Student: The target is the Retrotransposon Copia-like N-terminal domain-containing protein from Brassica oleracea var. oleracea.

Target sequence: MANIEKLQFPALKITGESYIGWVTNVKPYIVMKKITETVKIGNKSSPEHIAEAIIFLKKHLDENLTHDYARVEDSAELWQTLKERFDNQREVNLPHAL

Starting antibody Fv, numbered sequentially along each chain: VH: EVQLVESGGGLIQPGGSLRLSCAASGLTFSDYIFSWVRQAPGKGLEWVSVIYPDGTTDYADSVKGRFTISRDNSKNTLYLQMNSLRAEDTAVYYCARSNWAFHSWGQGTLVTVSS VL: DIQMTQSPSSLSASVGDRVTITCQASQDILDWLNWYQQKPGKAPKLLIYDATNLQTGVPSRFSGSGSGTDFTFTISSLQPEDIATYYCQQVESPEPTFGQGTRLEIK

Folding the sequences together gives this model.
């Protein structure tokens, strides 16, 4: 059973309300894949690890976001850009009780 | 409400085997990441193992090769098979829902390994 | 392997005091650090995730700050029910590690 053959959780929607749920599901998988350096600005990750991160992150974006970021090839840039765009709702987007 | 209940702890001699269970309710079990965490008497917390929804597992170096985490989604139950037990494995063992932060914990089950 | 060092290992304080516990990581862990409270005989309870976010139902007197390697946990006005051991936990690496714990007592 391959780890990423199927979408494991809902894709991030362009409307942004799903960001907290999305990011809390994405983080454990990038940790499991041992590619967390690829989302740190200024990292020296191999092209292979960066590609793995990019594919995984983009696979979990909705169609509109995928088009918006189609030309982004730096995983740290993508990560930070999504955070800046969508994590501005931290005060109202606390995790649910589950 | 999420509930996790561990069982299967007890007294065992070094070299023995024991299987812990963690029964889960109040959640869609197959969607979640689960971990085992242990705490030796009077000591701090030590992560032991994790299992992901797709069946991927990982282990702390101290237990790798001796412990096996597994899940049975049809029974909403998490397992830890512990083989070749050593005195230093003596601890309270907790199961936890660990998708990122460890949000829900069981009450723990005590495993004592002594001659 | 990422080492988490908590300071102090124990402390005593009076009801109403501001209590501060620090946690230092051996390498950059972003803000991927959680804080837990454990009362005697009980399982740990999540208080704060990702360094600063209060878990639902946790009183506002608890707070966290920091990023990178240096993190701080604060109780703004200590209450009797806050007697516990507190643990930080990094989740940046595949093997999450806990600090050694800080035991908090009331004078």
């Amino acid at each position: 059973m391959a780890n990423i053959e199927k979408l494991q959780f809902p894709a991030l929607k362009i409307t942004g309300e799903s960001y907290i749920g999305w990011v809390t599901n994405v983080k454990p998988y990038i940790v499991m894949k041992k590619i967390t350096e690829t989302v740190k600005i200024g990292n020296k990750s191999s092209p292979e690890h960066i590609a793995e991160a990019i594919i995984f992150l983009k696979k979990h974006l909705d169609e509109n976001l995928t088009h918006d970021y189609a030309r982004v090839e730096d995983s740290a840039e993508l990560w930070q850009t999504l955070k800046e765009r969508f994590d501005n709702q931290r005060e109202v987007n606390l995790p649910h009780a589950l | 409400e999420v509930q996790l209940v561990e069982s299967g702890g007890g007294l065992i001699q070094p070299g023995g085997s024991l299987r812990l269970s963690c029964a889960a309710s109040g959640l869609t079990f197959s969607d979640y990441i689960f971990s085992w965490v242990r705490q030796a008497p009077g000591k701090g917390l030590e992560w032991v193992s994790v299992i992901y929804p797709d069946g991927t597992t990982d282990y702390a170096d101290s237990v790798k090769g001796r412990f096996t985490i597994s899940r049975d989604n049809s029974k909403n139950t998490l397992y830890l098979q512990m083989n070749s037990l050593r005195a230093e494995d003596t601890a309270v063992y907790y199961c936890a829902r660990s998708n990122w932060a460890f949000h829900s914990w069981g009450q723990g089950t005590l495993v004592t390994v002594s001659s | 392997d990422i080492q988490m060092t908590q300071s102090p290992s124990s402390l005593s304080a009076s009801v109403g005091d501001r209590v501060t516990i620090t946690c230092q990581a051996s390498q950059d862990i972003l803000d991927w650090l959680n804080w837990y409270q454990q009362k005697p005989g009980k399982a740990p309870k999540l208080l704060i995730y990702d360094a600063t976010n209060l878990q639902t139902g946790v009183p506002s007197r608890f707070s966290g700050s920091g990023s990178g390697t240096d993190f701080t946990f604060t109780i703004s006005s200590l209450q009797p029910e806050d007697i516990a051991t507190y643990y930080c936990q990094q989740v940046e690496s595949p093997e999450p590690t806990f600090g050694q714990g800080t035991r908090l007592e009331i004078k």

Tutor: All structures and outcomes here are computed predictions, judged at the binding interface, rather than measurements.

Student: What happens with threonine in place of light-chain Asp50 and proline in place of light-chain Leu54, both in CDR-L2?

Tutor: The pair is predicted to weaken binding, and the variant cannot be placed reliably on the target. Asp50 forms a salt bridge with target Lys27, while Leu54 has no consistent contact. Losing the charge could matter, as could proline straining the loop.

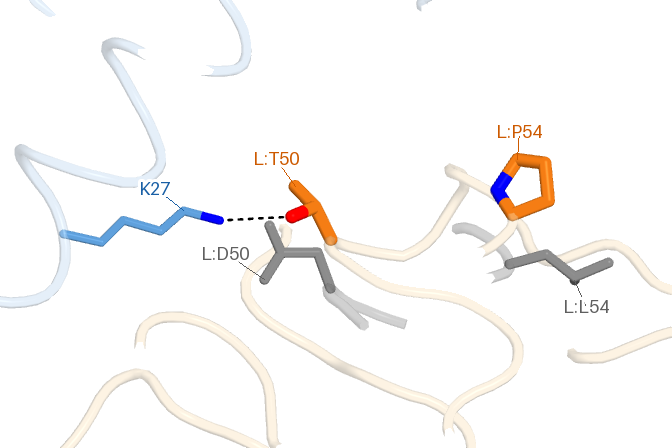
Light-chain Thr50 and Pro54 with target Lys27, showing old side chains in gray, new ones in orange and target residues in blue. Here and below, any dashes link polar atoms that lie close in one sampled model; a bond that most other predictions lack is treated as absent in the text.

Student: And tryptophan in place of light-chain Glu92, in CDR-L3?

Tutor: It scores above the starting design and becomes the baseline. Glutamate hydrogen-bonds to target Thr36 and pairs with Lys40, but sits near the similarly charged Glu37. Tryptophan keeps hydrogen bonding to Thr36 and lies against Thr36, Glu37, Val39 and Lys40. Broader packing and relief from repulsion probably outweigh the lost salt bridge.

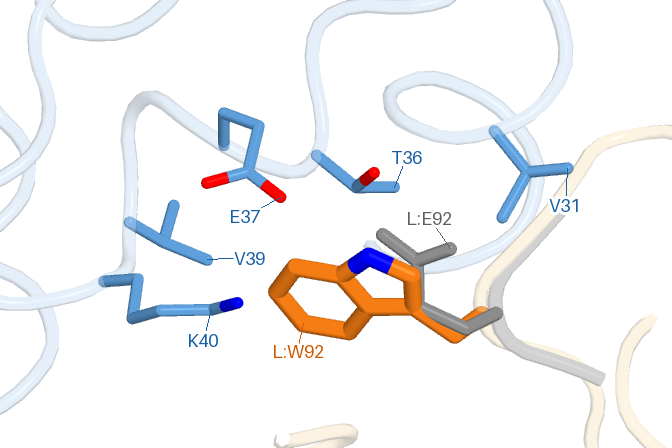
Tryptophan in place of light-chain Glu92, with target Thr36, Glu37, Val39 and Lys40.

Student: What about phenylalanine in place of light-chain Trp32, in CDR-L1?

Tutor: This is predicted to be beneficial and is carried forward. The smaller ring keeps target Lys27, Ile30 and Trp79 but gives up Val31 and Thr36. Light-chain Asp50 now also packs against Lys27, so the surfaces may fit together more easily.

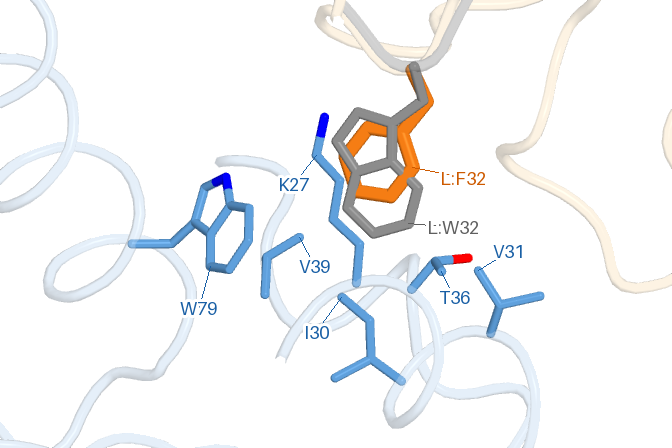
Phenylalanine in place of light-chain Trp32, with target Lys27, Ile30 and Trp79.

Student: Tryptophan in place of heavy-chain Thr56, in CDR-H2?

Tutor: It scores below the baseline, so threonine stays. Both residues rest on target Met32, and the extra bulk finds no new partner. Polar contacts appear elsewhere, leaving the decline unexplained.

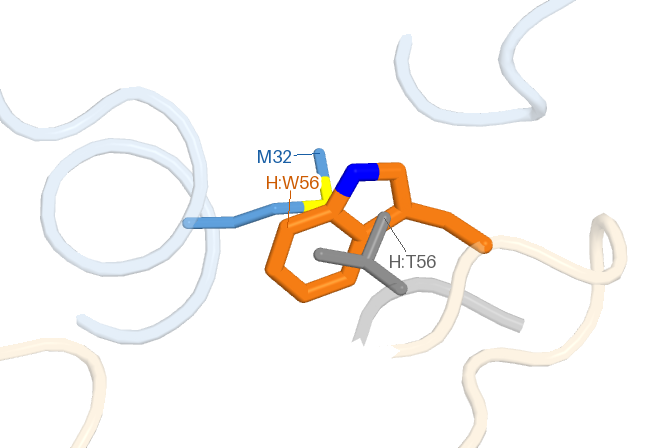
Tryptophan in place of heavy-chain Thr56, with target Met32.

Student: In CDR-H3, how about glycine in place of heavy-chain Trp100 and phenylalanine in place of heavy-chain His103?

Tutor: Together they are predicted to strengthen binding, and both join the baseline. Trp100 leans on target Thr24 and Pro28, which glycine only grazes. Phe103 reaches Thr24, where histidine had no stable contact, and light-chain Asp31 gains a backbone hydrogen bond with target Lys27. Removing bulk may let the new ring approach, but neither mutation can be credited alone.

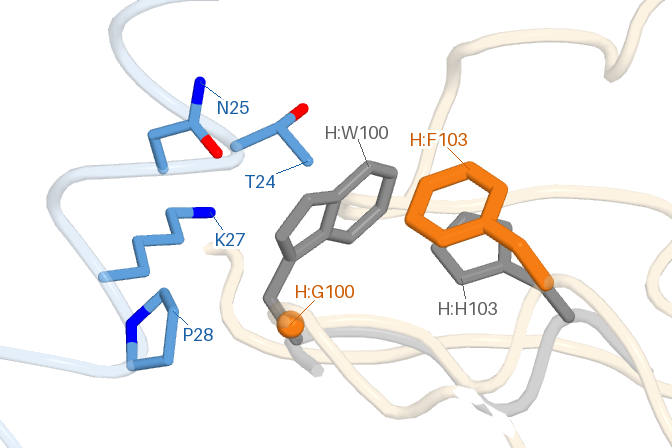
Heavy-chain Gly100 and Phe103 in place of tryptophan and histidine, with target Thr24 and Pro28.

Student: Tyrosine in place of light-chain Asp28, in CDR-L1, with arginine in place of light-chain Tyr49, in the framework?

Tutor: That is predicted to weaken binding greatly. Tyr28 still touches target Lys40 but lacks the backbone hydrogen bond of Asp28. Arg49 keeps the tyrosine's contact with target Ile20 and adds Thr24, though a charge may suit that hydrophobic isoleucine poorly. Either mutation could be responsible.

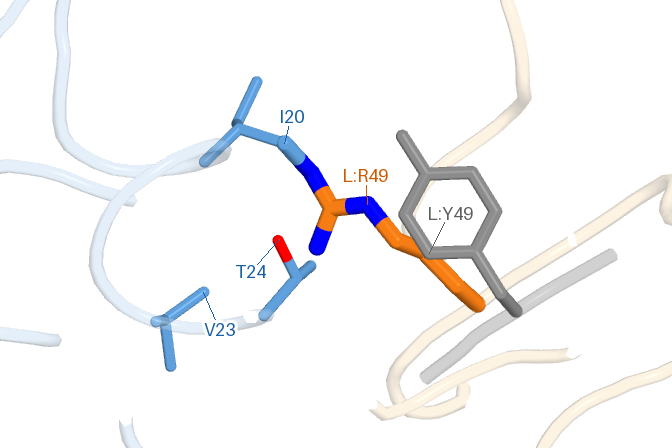
Arginine in place of light-chain Tyr49, with target Ile20, Val23 and Thr24.

Student: Tryptophan back in place of heavy-chain Gly100, with histidine in place of light-chain Tyr49?

Tutor: This variant scores far below the baseline. Trp100 covers target Thr24, Lys27 and Pro28, while heavy-chain Phe103 loses Thr24, suggesting that the rings compete. His49 also only brushes target Ile20, where tyrosine packs, so the cause may be shared.

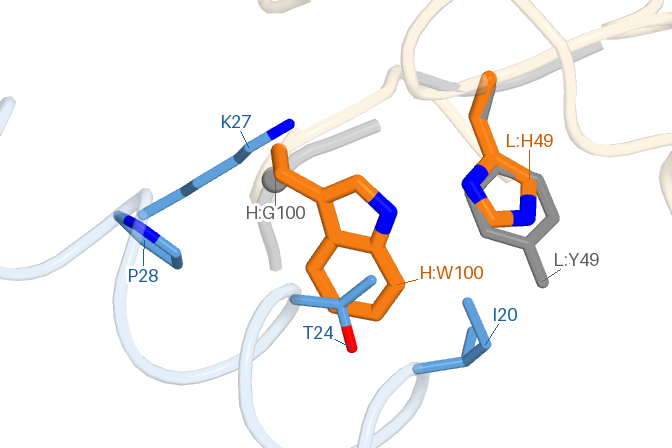
Heavy-chain Trp100 and light-chain His49 in place of glycine and tyrosine, with target Ile20, Thr24, Lys27 and Pro28.

Student: Leucine in place of both heavy-chain Pro53, in CDR-H2, and light-chain Phe32?

Tutor: The combination is predicted to be strongly deleterious, with no trustworthy binding arrangement. In the baseline, Pro53 just skims target Tyr29, and Phe32 sits against Lys27 and Ile30. The new contacts are too uncertain to interpret.

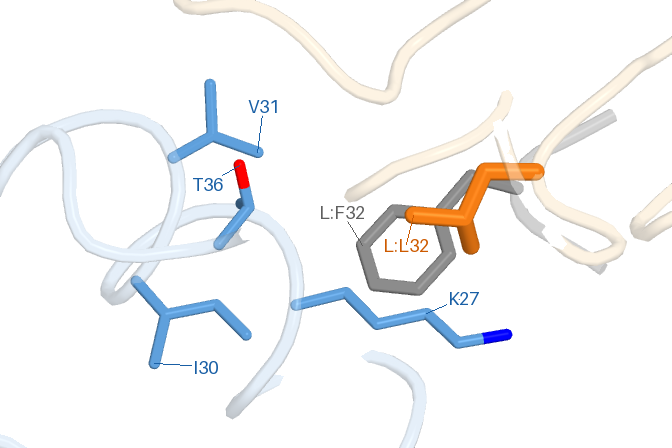
Leucine in place of light-chain Phe32, with target Lys27 and Ile30.

Student: Tyrosine in place of light-chain Leu30, in CDR-L1?

Tutor: Binding is predicted to weaken sharply. Leucine nestles against target Val39 and Lys40, whereas tyrosine leaves Val39 and hydrogen-bonds to Gln80. Light-chain Asp28 loses its hydrogen bond to Lys40, and light-chain Phe32 loses target Ile30. The larger ring seems to unsettle the loop.

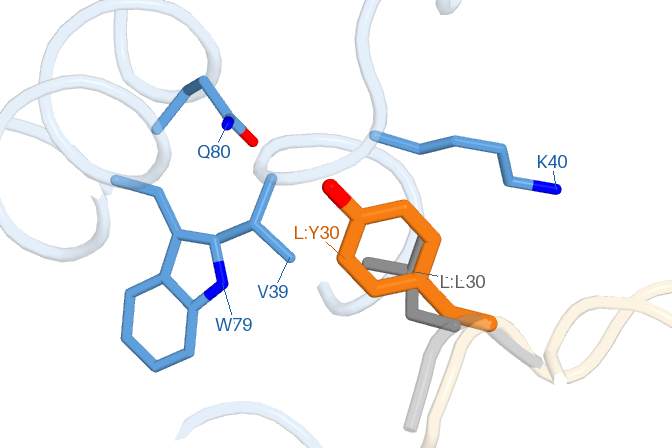
Tyrosine in place of light-chain Leu30, with target Val39, Lys40 and Gln80.

Student: What does leucine in place of light-chain Phe32 do alone?

Tutor: It too scores far below the baseline. Leucine keeps target Lys27 but misses Ile30, and the binder's packing on target Thr24 and Ile20 disappears. Phenylalanine outscores both tryptophan and leucine here, so the site appears to favor a flat ring of moderate size.

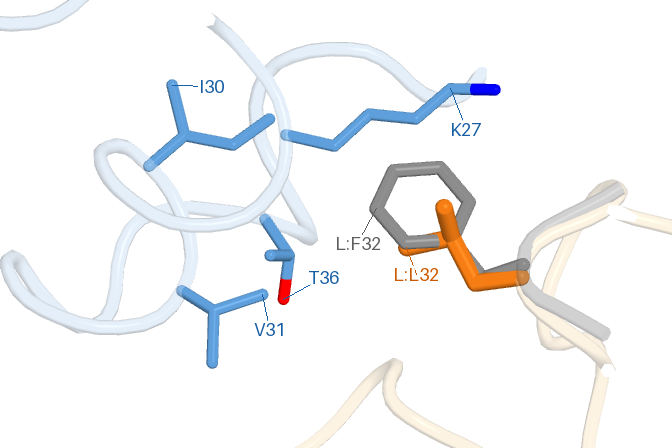
Leucine alone in place of light-chain Phe32, with target Lys27, Ile30, Val31 and Thr36.

Student: Tyrosine in place of light-chain Leu54?

Tutor: It is predicted to be neutral, so leucine stays. Tyrosine reaches target Asn93 and His96, which leucine does not, but these peripheral contacts apparently add little.

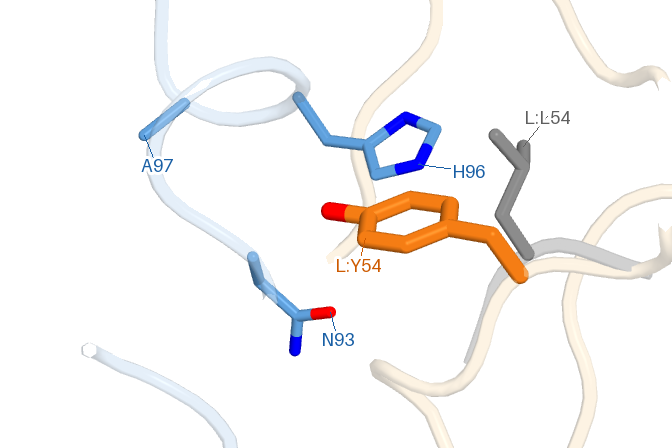
Tyrosine in place of light-chain Leu54, with target Asn93 and His96.

Student: Asparagine in place of heavy-chain Thr56, with aspartate in place of light-chain Trp92?

Tutor: A large weakening of binding is predicted. Asn56 touches target Met32 as threonine does. Asp92 trades the ring's packing on target Thr36, Glu37 and Lys40 for a backbone hydrogen bond to Thr36 and a salt bridge with Lys40. It also puts negative charge beside Glu37 again. The earlier glutamate makes this the likelier cause, though it is not isolated.

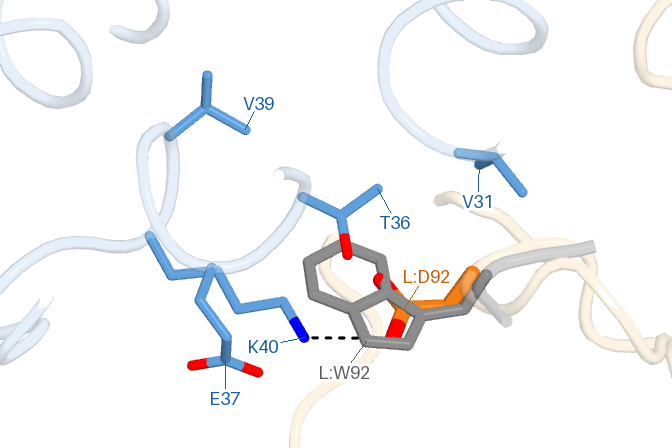
Aspartate in place of light-chain Trp92, with target Thr36, Glu37 and Lys40.

Student: Proline in place of heavy-chain Ile33, in CDR-H1?

Tutor: It scores level with the baseline and is not kept. Isoleucine's packing on target Pro28 vanishes, perhaps offset by gains elsewhere, including a salt bridge between heavy-chain Asp58 and target Lys34.

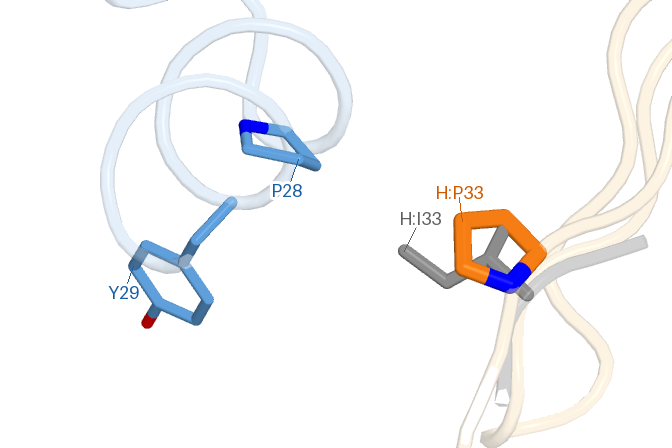
Proline in place of heavy-chain Ile33, with target Pro28 and Tyr29.

Student: Histidine in place of light-chain Pro94, in CDR-L3?

Tutor: Predicted binding hardly changes, and proline remains. Proline rests against target Lys34, while histidine only glances off Val31, so the Lys34 contact looks dispensable.

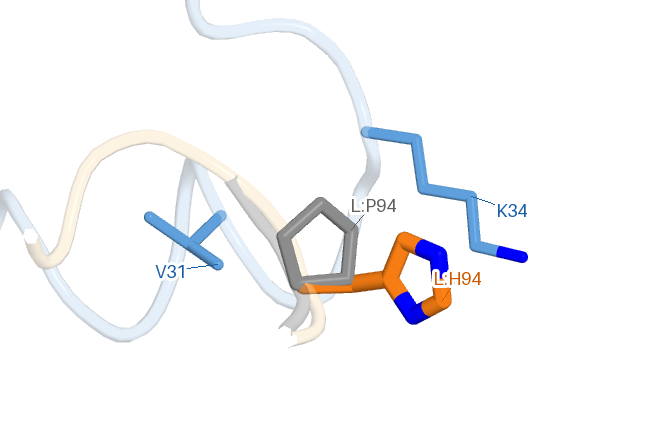
Histidine in place of light-chain Pro94, with target Val31 and Lys34.

Student: Glutamine in place of light-chain Asn53, in CDR-L2?

Tutor: This is predicted to be neutral, leaving the baseline unchanged. Asparagine hydrogen-bonds to target Arg90. The longer amide bonds to Gln89 instead and touches Ile20, apparently an even trade.

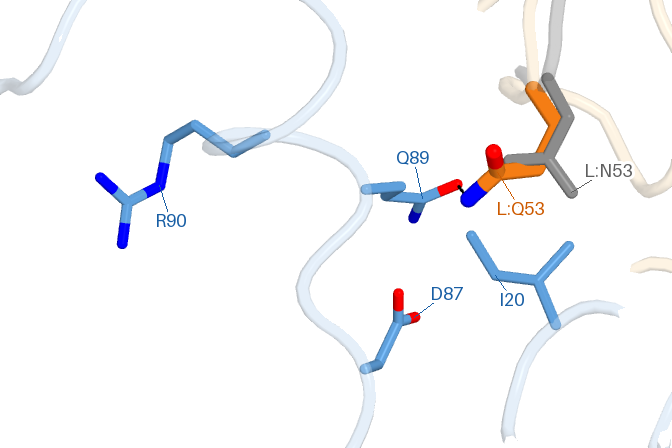
Glutamine in place of light-chain Asn53, with target Ile20, Gln89 and Arg90.

Student: Valine in place of light-chain Thr52, in the same loop?

Tutor: It scores about the same, and threonine is retained. Valine has a similar shape but no hydroxyl, so the hydrogen bond to target Arg90 goes. That bond seems to contribute little.

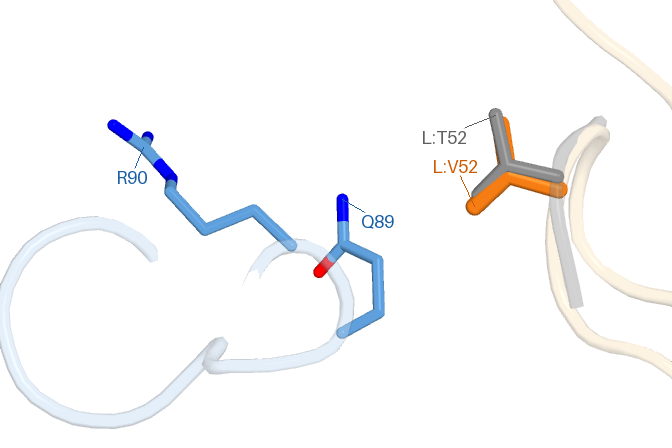
Valine in place of light-chain Thr52, with target Gln89 and Arg90.

Student: Which design is best overall?

Tutor: The one carrying light-chain Phe32 and Trp92 with heavy-chain Gly100 and Phe103. It scores far above the starting design, with a confidently predicted interface.

Final sequence: VH: EVQLVESGGGLIQPGGSLRLSCAASGLTFSDYIFSWVRQAPGKGLEWVSVIYPDGTTDYADSVKGRFTISRDNSKNTLYLQMNSLRAEDTAVYYCARSNGAFFSWGQGTLVTVSS VL: DIQMTQSPSSLSASVGDRVTITCQASQDILDFLNWYQQKPGKAPKLLIYDATNLQTGVPSRFSGSGSGTDFTFTISSLQPEDIATYYCQQVWSPEPTFGQGTRLEIK

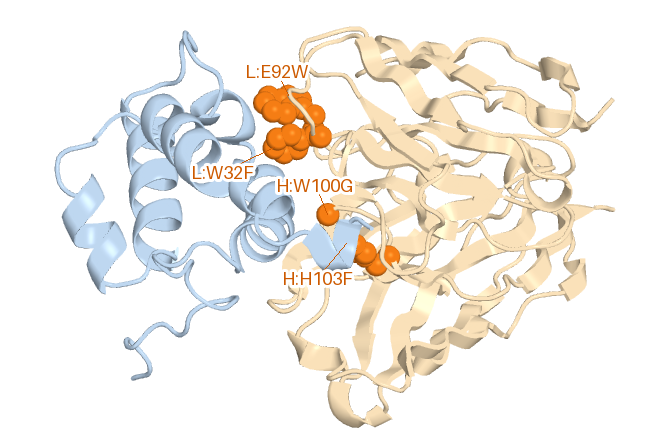
The final complex, with the target pale blue, the binder pale orange and side chains that differ from the start as orange spheres.

Student: What does this target want from a binder?

Tutor: The predictions favor well-fitted packing, largely from the light chain. That means a large aromatic at position 92 over target Thr36, Glu37 and Lys40, phenylalanine at 32 against Lys27 and Ile30, and a compact hydrophobic residue at 30 against Val39 and Lys40.

Light-chain Asp31 and Asp50 complement target Lys27, Asp28 holds Lys40, and Tyr49 covers Ile20, though none is varied alone. On the heavy chain, the predictions favor Gly100 paired with Phe103 near target Thr24, while Tyr52 and Thr56 cover Met32.

They argue against an acid at light-chain 92, tyrosine at light-chain 30, leucine or tryptophan at light-chain 32, and tryptophan at heavy-chain 56. Heavy-chain 33 and light-chain 52, 53, 54 and 94 tolerate some change, but show no predicted gain.